# Reading a minibinder's interface with a DUF4286 family protein

The starting design is a 71-residue helical minibinder that rests its first and third helices against the target, a DUF4286 family protein from Bacillota.

Target sequence: MSEKKQYSMVVFSNHTKGLEREYLEWYAGQHIHDLLRIPGYVGCKFYELSDKQLSEGEQKYKYMIIWDIETDDIDSVTKEIKRRMDDGSTVFIPAFDSAYFDVTMSPITKYVTSKEIEGKSVEEVLEISELNKFVF

Starting binder sequence: MSEEERERLAIFFRAAHEMAGGDESKLEDFVEIALDRYDPSKNLTPVELAREAFALARKYGLASPDFRQGE

Here is the predicted structure of the unmutated complex.
């Protein structure tokens, strides 16, 4: 029995200069919903760059989305996206700047919370850490 | 339609032509045709407008043979 695995697909992007309204209307109004219909896509959250940053470095992207994916076959999810783009059922519009960055990531810890470590020393936290999951 | 709206549409159509792999030498002809055919009373969504732009690029421009948006 194949067990589904979790992935996060992170996409950083910009709108085409002058087309921010069209970009947001498409992304938030249709694109998000189009992709959530693909088997394996189970959720997402869409972000804009915050006014305050810890670093003064260059900020290349104004927008970011994290897609939550659950699948027993990540290659099939990738192929289905491509198939839907090819047949036009999933449309990327001219307001989506082509110089985007995407990466698919696998989790290496569970979801860790401040409540789990509340009141614990450094030594106590090390004892409950999932370090034995790392393969060297 | 206002001059500002016309300019935004021109930007949209230029980007659509580039996205479809259109011939750069025909870019401004494409944009002029697209602007002349644009009907604001249709209230097209961005996706609907993109699909019309891609279809027009195939008809009057040199869309890439591999381009497949809206078929």

All structures here are computer models, and every binding outcome is predicted from them rather than measured.

On the binder's first helix, Phe12, Ala15, Ala16 and Met19 gather around the target's Pro94, while Ile11 and Phe12 cover its Leu19. Binder Arg8 forms a salt bridge with target Glu22. From the third helix, Pro46, Val47, Ala50, Arg51 and Phe54 meet a target helix and the loop running from Gly88 to Pro94. The binder's tail reaches target Met85 and Asp86.

Every mutation is in the binder. Each mutant is made from, and compared with, the baseline, meaning the best design so far.

## 1. What comes of Arg68 to Leu and Glu71 to Gln?

Result: The mutant is a poorer predicted binder. In the tail, Arg68 lies against target Asp86, where its positive charge suits the acid, and leucine gives up that contact. Position 71 has no lasting contact with either side chain. Losing the arginine is a plausible cause, though the mutations are not separated here.

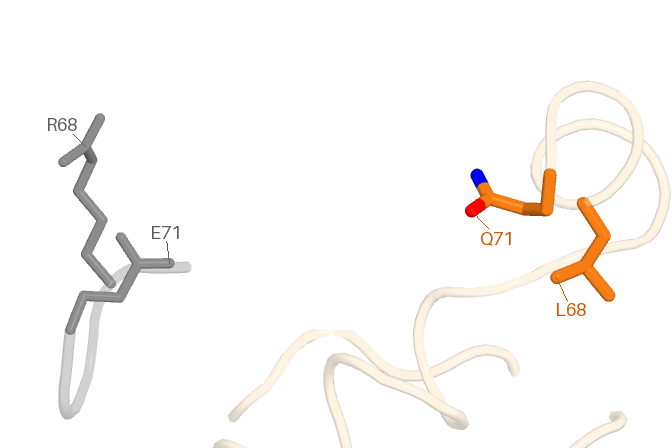
Arg68 to Leu and Glu71 to Gln, with the old binder laid onto the new pose, old side chains gray and new ones orange; target residues, blue in close-ups, are too distant to be drawn. Each close-up shows one of several predicted models, with close polar atoms joined by dashes; only those that persist from model to model count as bonds in the text.

## 2. How does Phe54 to Ile fare?

Result: Predicted binding is much weaker. Phe54, on the third helix, leans against target Pro94, and with isoleucine the binder cannot be placed reliably. Aromatic rings stack well on proline, and a shorter, branched side chain probably cannot fill the same space.

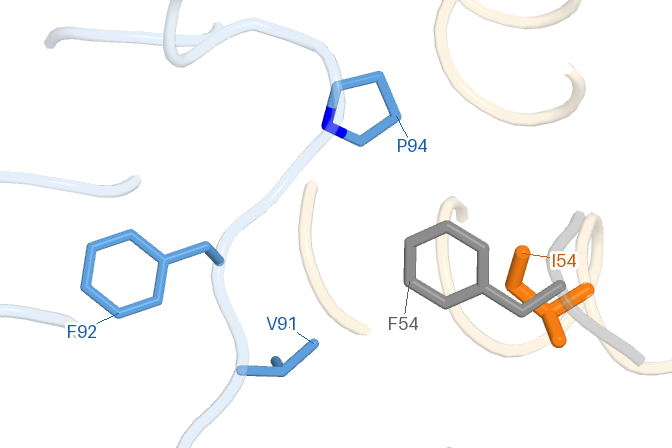
Phe54 to Ile, with target Val91, Phe92 and Pro94.

## 3. What follows from Ile11 to Val and Ala16 to Val?

Result: The pair is predicted to be very harmful. Ile11 touches target Leu19 and Ala16 touches target Pro94, but the mutant has no dependable bound position. One side chain shrinks and the other grows, so either a gap or crowding could be responsible.

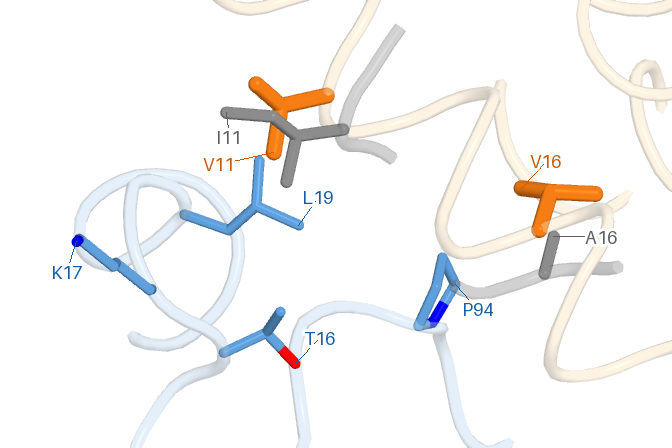
Ile11 to Val and Ala16 to Val, with target Thr16, Lys17, Leu19 and Pro94.

## 4. What do Met19 to Ala and Pro46 to Ile do?

Result: This is a far poorer predicted binder, and its placement is uncertain. Met19 spans target Phe92, Ile93 and Pro94, a nonpolar stretch that alanine is probably too short to cover. Pro46 sits against target Glu22 and Glu25, where isoleucine offers nothing to the acids. Neither mutation can be blamed alone.

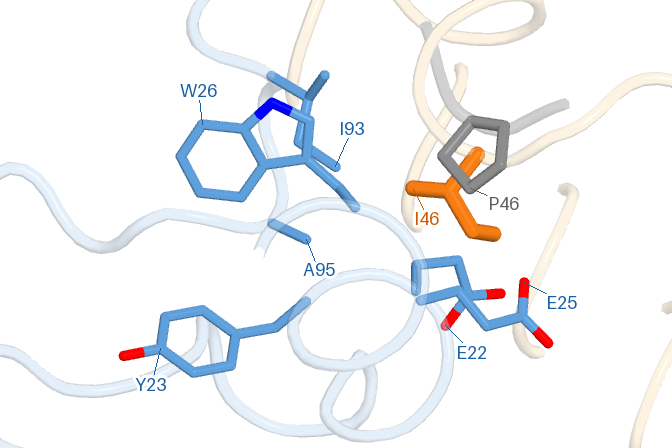
Pro46 to Ile, with the mutant laid onto the earlier design's pose, beside target Glu22, Tyr23, Glu25, Trp26, Ile93 and Ala95.

## 5. What does Ala16 to Val do by itself?

Result: Predicted binding is far weaker, and the model settles on no trustworthy arrangement. Alanine's methyl group meets target Pro94, apparently with little room to spare, and valine is also less comfortable in a helix. This mutation could account for the outcome of mutant 3, leaving the effect of Ile11 to Val unknown.

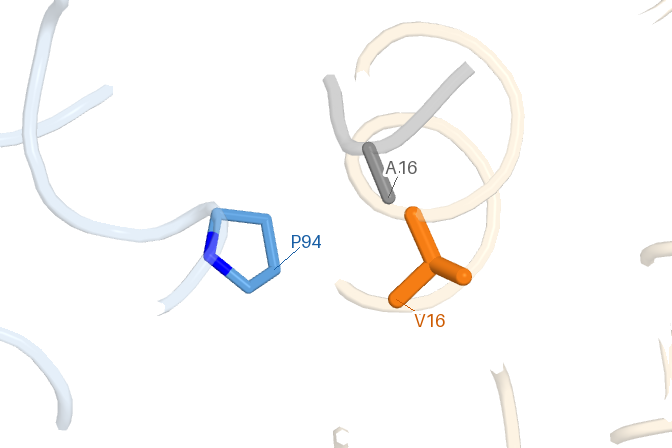
Ala16 to Val, with target Pro94.

## 6. How does Ala16 to His fare?

Result: The mutation is predicted to be very harmful. The close fit of alanine against target Pro94 again gives way to an uncertain complex. Histidine and valine differ in shape and polarity but are both larger than alanine, which suggests that size is the limit here.

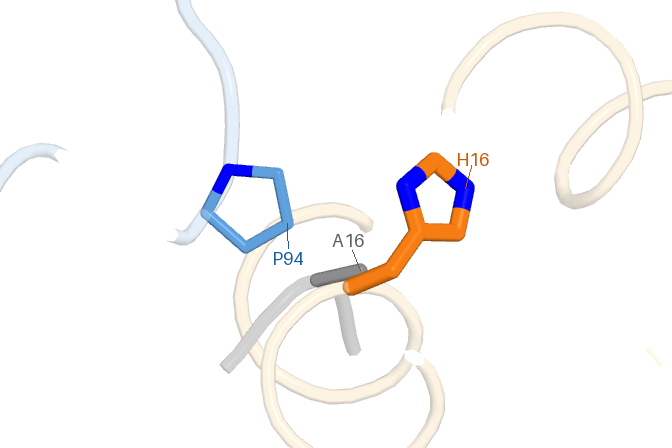
Ala16 to His, with target Pro94.

## 7. What comes of Phe12 to Ser and Gln69 to Lys?

Result: The mutant is a much poorer predicted binder, with no clear way of sitting on the target. Phe12 bridges target Leu19, Glu22 and Pro94, while Gln69 hydrogen-bonds to the backbone of target Met85. Replacing a large nonpolar ring with a small polar group seems the greater loss, but the lysine may contribute.

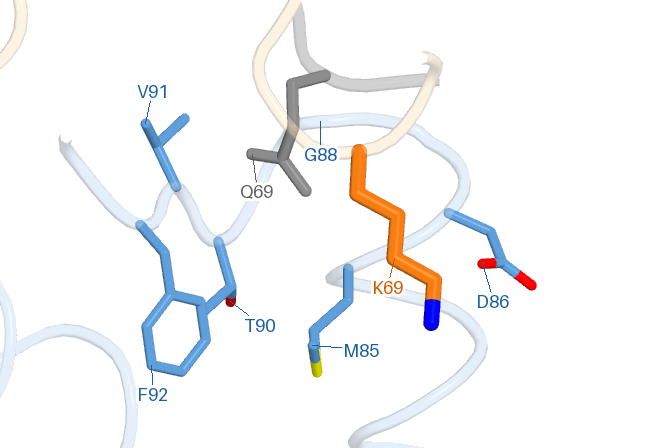
Gln69 to Lys, with target Met85, Asp86, Gly88, Thr90, Val91 and Phe92.

## 8. What is the effect of Ala15 to Tyr?

Result: Predicted binding is weaker. Tyrosine keeps alanine's contact with target Pro94 and also reaches target Thr16, and binder Arg8 now touches target Arg21. However, binder Ala16 loses Pro94 and binder Met19 loses the target's Phe92. The bulky ring may be nudging its neighbors on the helix away from the target loop.

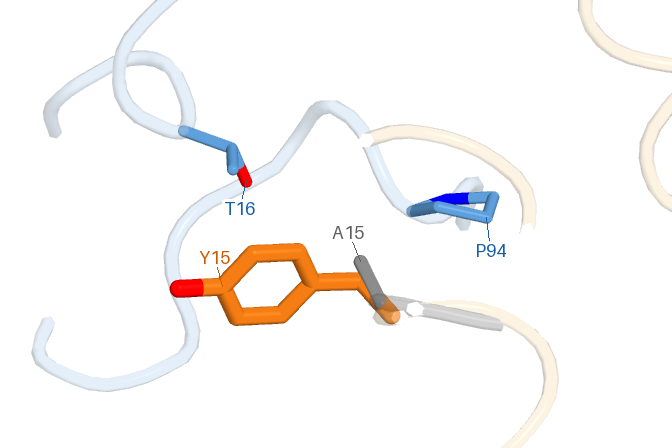
Ala15 to Tyr, with target Thr16 and Pro94.

## 9. How does Arg68 to Glu fare?

Result: The charge reversal is predicted to be harmful. Where arginine rests against target Asp86, glutamate only grazes Asp86 and Met85, and binder Pro46 also loses target Glu22. Together with mutant 1, this suggests that a positive charge is useful beside the aspartate.

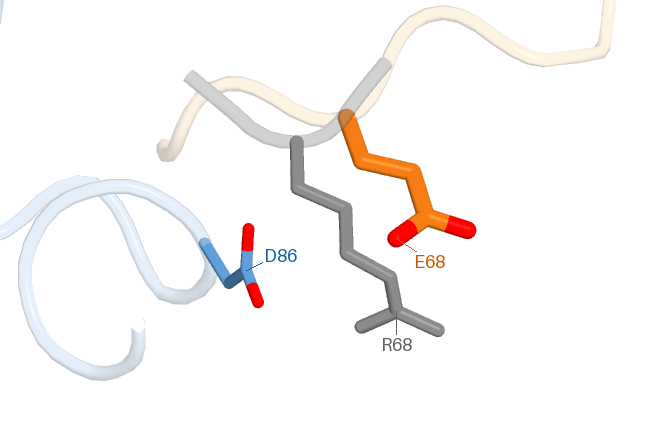
Arg68 to Glu, with target Asp86.

## 10. What follows from Ala50 to Val?

Result: Predicted binding is much weaker. Ala50 tucks the third helix against target Ile93, and the valine mutant yields no reliable model of the complex. As at position 16, the surfaces probably approach too closely to admit a branched side chain.

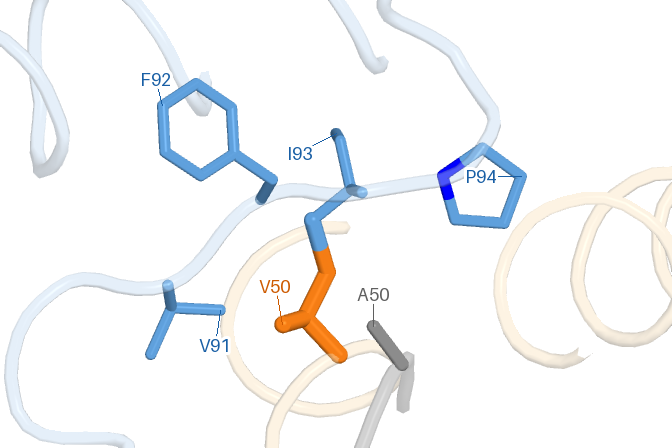
Ala50 to Val, with target Val91, Phe92, Ile93 and Pro94.

## 11. What does Pro46 to His do?

Result: The mutant is a better predicted binder and becomes the baseline. Proline simply touches target Glu22 and Glu25. Histidine keeps Glu22, hydrogen-bonds to Glu25 and extends to target Trp26 and Ile93. Its polar ring seems well suited to a site that mixes acids with nonpolar groups. Elsewhere, binder Arg8 gains contact with target Arg21, and binder Met19 loses target Phe92.

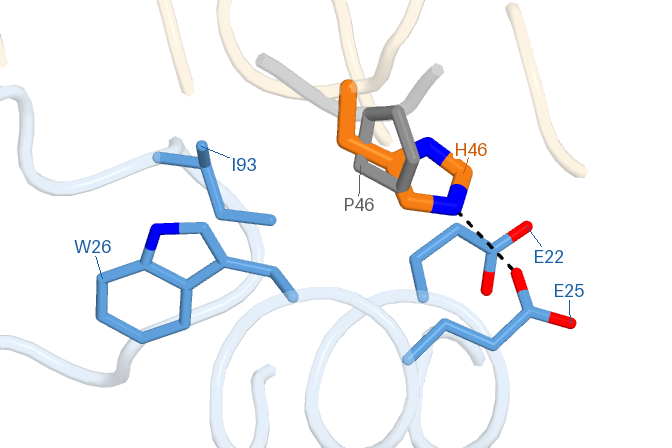
Pro46 to His, with target Glu22, Glu25, Trp26 and Ile93.

## 12. What comes of Ala15 to Glu and Glu71 to Gln?

Result: The pair is predicted to be helpful, and both mutations join His46 in the baseline. Glu15 keeps target Pro94 and adds target Thr16. Tyrosine reaches the same residues in mutant 8, so any benefit may depend on glutamate being slimmer and more flexible. Gln71 drops Glu71's faint contact with target Asp86 and Asp87, perhaps easing repulsion between acids. The credit cannot be divided between them.

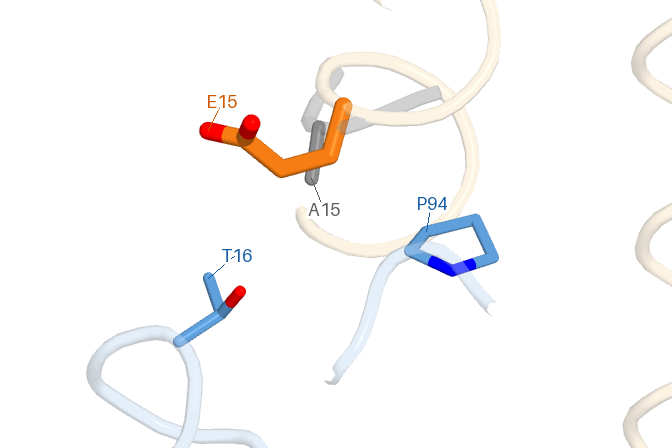
Ala15 to Glu, with target Thr16 and Pro94.

## 13. What is the effect of Phe54 to Met?

Result: Predicted binding is weaker. In this baseline Phe54 only brushes target Val91 and Phe92, and methionine retains just a light touch on Val91. Such small contacts explain little. With isoleucine also unfavorable, the ring may help support the binder's own structure.

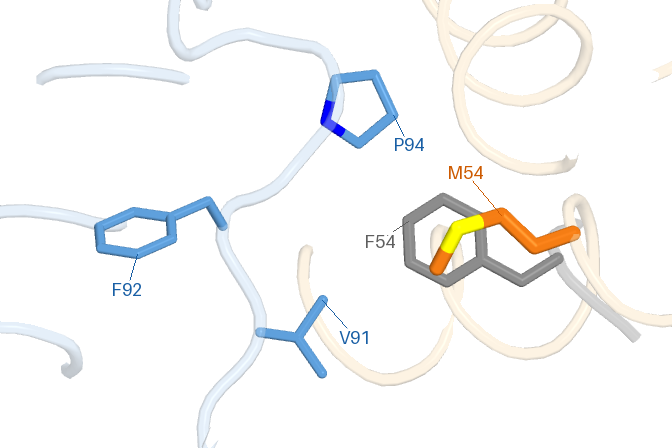
Phe54 to Met, with target Val91, Phe92 and Pro94.

## 14. How does Ala57 to Leu fare?

Result: Predicted binding is stronger, and Leu57 is carried into the baseline. Neither side chain at this third-helix position holds a contact with the target. The gains appear in the tail, where Gln69 settles against target Met85 and Gly70 forms backbone-to-backbone hydrogen bonds with target Met85 and Asp86. Meanwhile, binder Ala50 loses a contact it had picked up with target Pro94. Leucine may act indirectly, by adjusting packing within the binder.

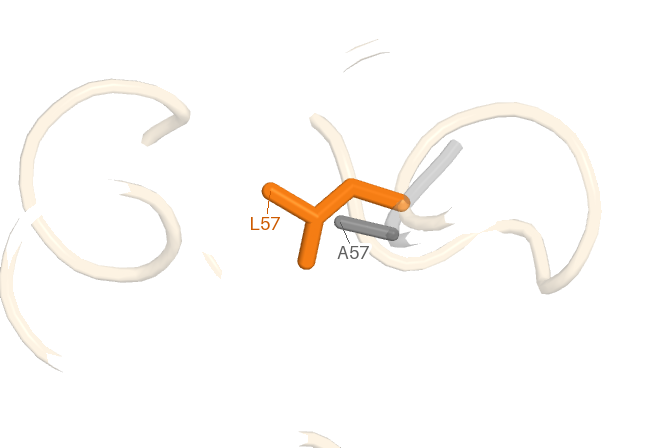
Ala57 to Leu, with no target residue close enough to be drawn.

## 15. What follows from Tyr60 to His?

Result: The mutation is predicted to be harmless but brings no gain, so the baseline keeps Tyr60. Neither ring, on the third helix, engages the target in a lasting way, which fits the unchanged outcome.

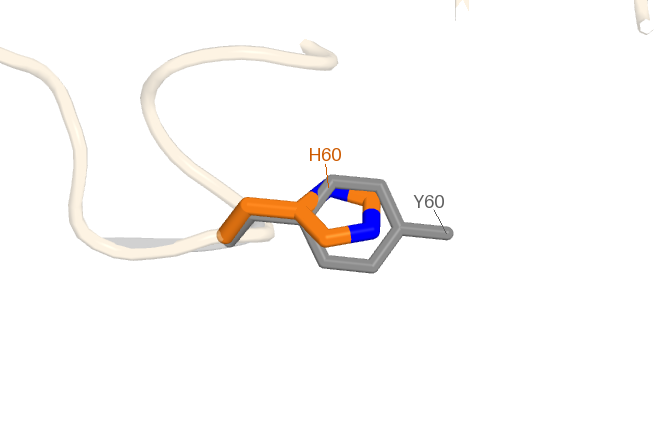
Tyr60 to His, with no target residue close enough to be drawn.

## 16. What do Leu27 to Ala and Tyr60 to His do?

Result: This is a poorer predicted binder. Neither position holds on to the target before or after, yet binder Gln69 no longer packs against target Met85. Because Tyr60 to His is neutral alone, Leu27 to Ala is the likelier cause. Trimming this second-helix side chain may loosen the binder's fold.

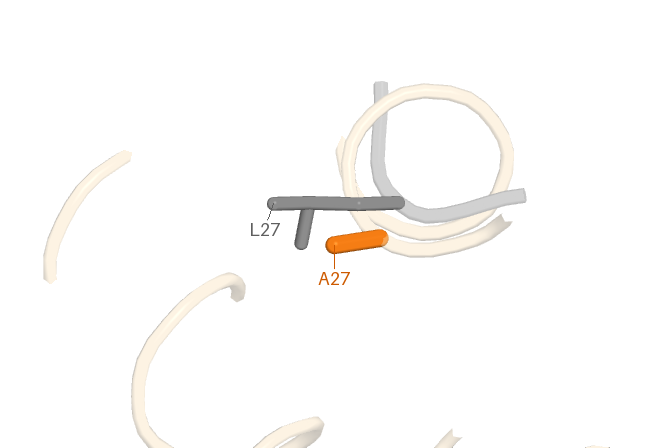
Leu27 to Ala, with no target residue close enough to be drawn.

## 17. What comes of His46 to Leu and Ala50 to Trp?

Result: The pair is predicted to be very harmful. Leu46 touches the same target residues as histidine but cannot hydrogen-bond to Glu25. Trp50 trades target Ile93 for Val91 and Pro94. Binder Arg8 loses its hydrogen bond to target Gly18, while binder Arg51 and Gln69 stop packing against target Val91 and Met85, respectively. Such scattered losses suggest that tryptophan wedges the surfaces apart, although the leucine may share the blame.

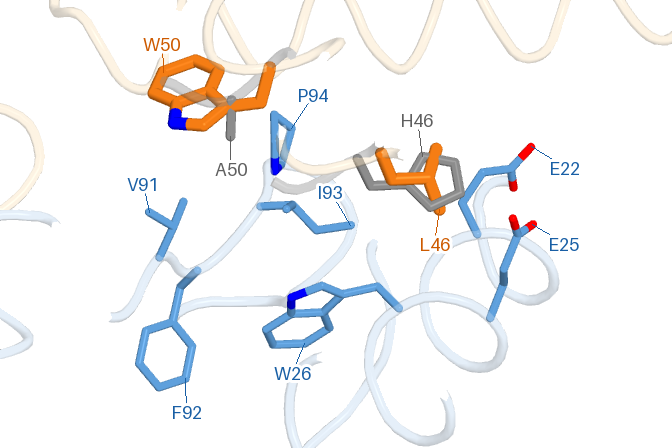
His46 to Leu and Ala50 to Trp, with target Glu22, Glu25, Trp26, Val91, Phe92, Ile93 and Pro94.

## 18. What does His46 to Lys do?

Result: Predicted binding is weaker. Lysine keeps only target Glu22, giving up the hydrogen bond to Glu25 and the packing against Trp26 and Ile93. A positive charge near the acids appears to be no substitute for a ring that both fills the site and bonds to it.

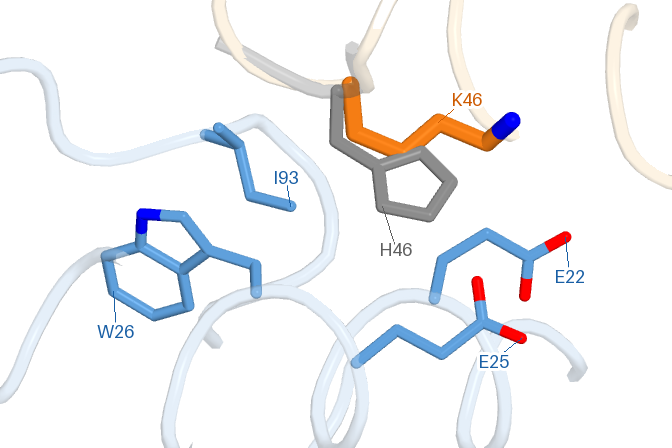
His46 to Lys, with target Glu22, Glu25, Trp26 and Ile93.

## 19. What is the effect of Phe12 to Leu?

Result: The mutant is a poorer predicted binder. Phe12 links target Leu19 with target Pro94, whereas leucine reaches only Pro94. Taken with the serine in mutant 7, this suggests that the position needs a side chain that is large as well as nonpolar.

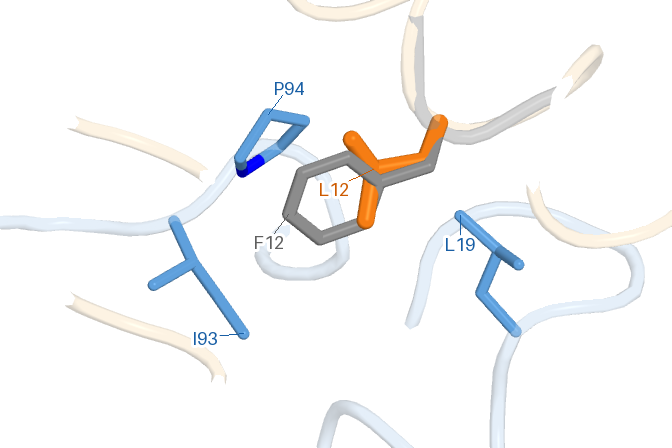
Phe12 to Leu, with target Leu19, Ile93 and Pro94.

## What the target wants from a binder

The best design is mutant 14, which carries Ala15 to Glu, Pro46 to His, Ala57 to Leu and Glu71 to Gln. It is a far better predicted binder than the starting design, and its interface is modeled with confidence.

Final binder sequence: MSEEERERLAIFFREAHEMAGGDESKLEDFVEIALDRYDPSKNLTHVELAREAFALLRKYGLASPDFRQGQ

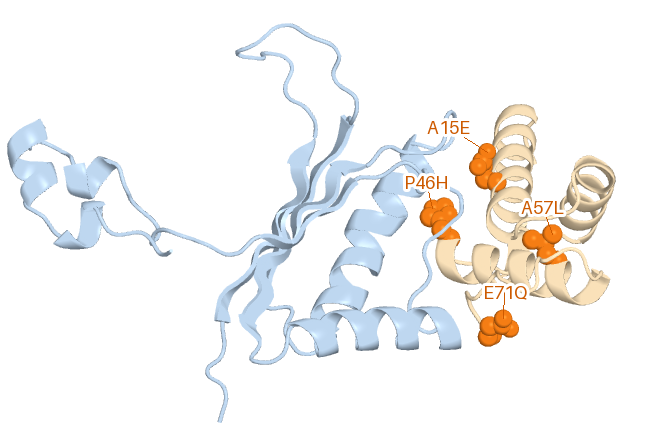
The whole final complex, with the target pale blue, the binder pale orange and the side chains that differ from the start as orange spheres.

The predictions favor close nonpolar cover for the target's Leu19, Val91, Ile93 and Pro94. On the binder, Phe12 supplies the reach, alongside Ile11, Met19 and Val47, while positions 16 and 50 do best as alanine. Histidine is the preferred residue tried at position 46, where it combines packing against target Trp26 and Ile93 with a hydrogen bond to Glu25.

Polar contacts surround this center. Binder Arg8 pairs with target Glu22 and bonds to the backbone of Gly18, and binder Arg51 bonds to the backbone of target Gly88. In the final tail, Gln69 bonds to the backbone of target Phe92, and the backbone of Gly70 and Gln71 fastens to the target's Met85–Asp86 segment. Glu15 and Gln71 are favored as a pair. Phe54, Leu57 and probably Leu27 matter despite little or no target contact, perhaps by shaping the binder.

The predictions argue against added bulk at binder positions 16 and 50, tyrosine at 15, smaller side chains at 12, loss of the ring at 46 or 54, and an acid at 68 facing the target's Asp86.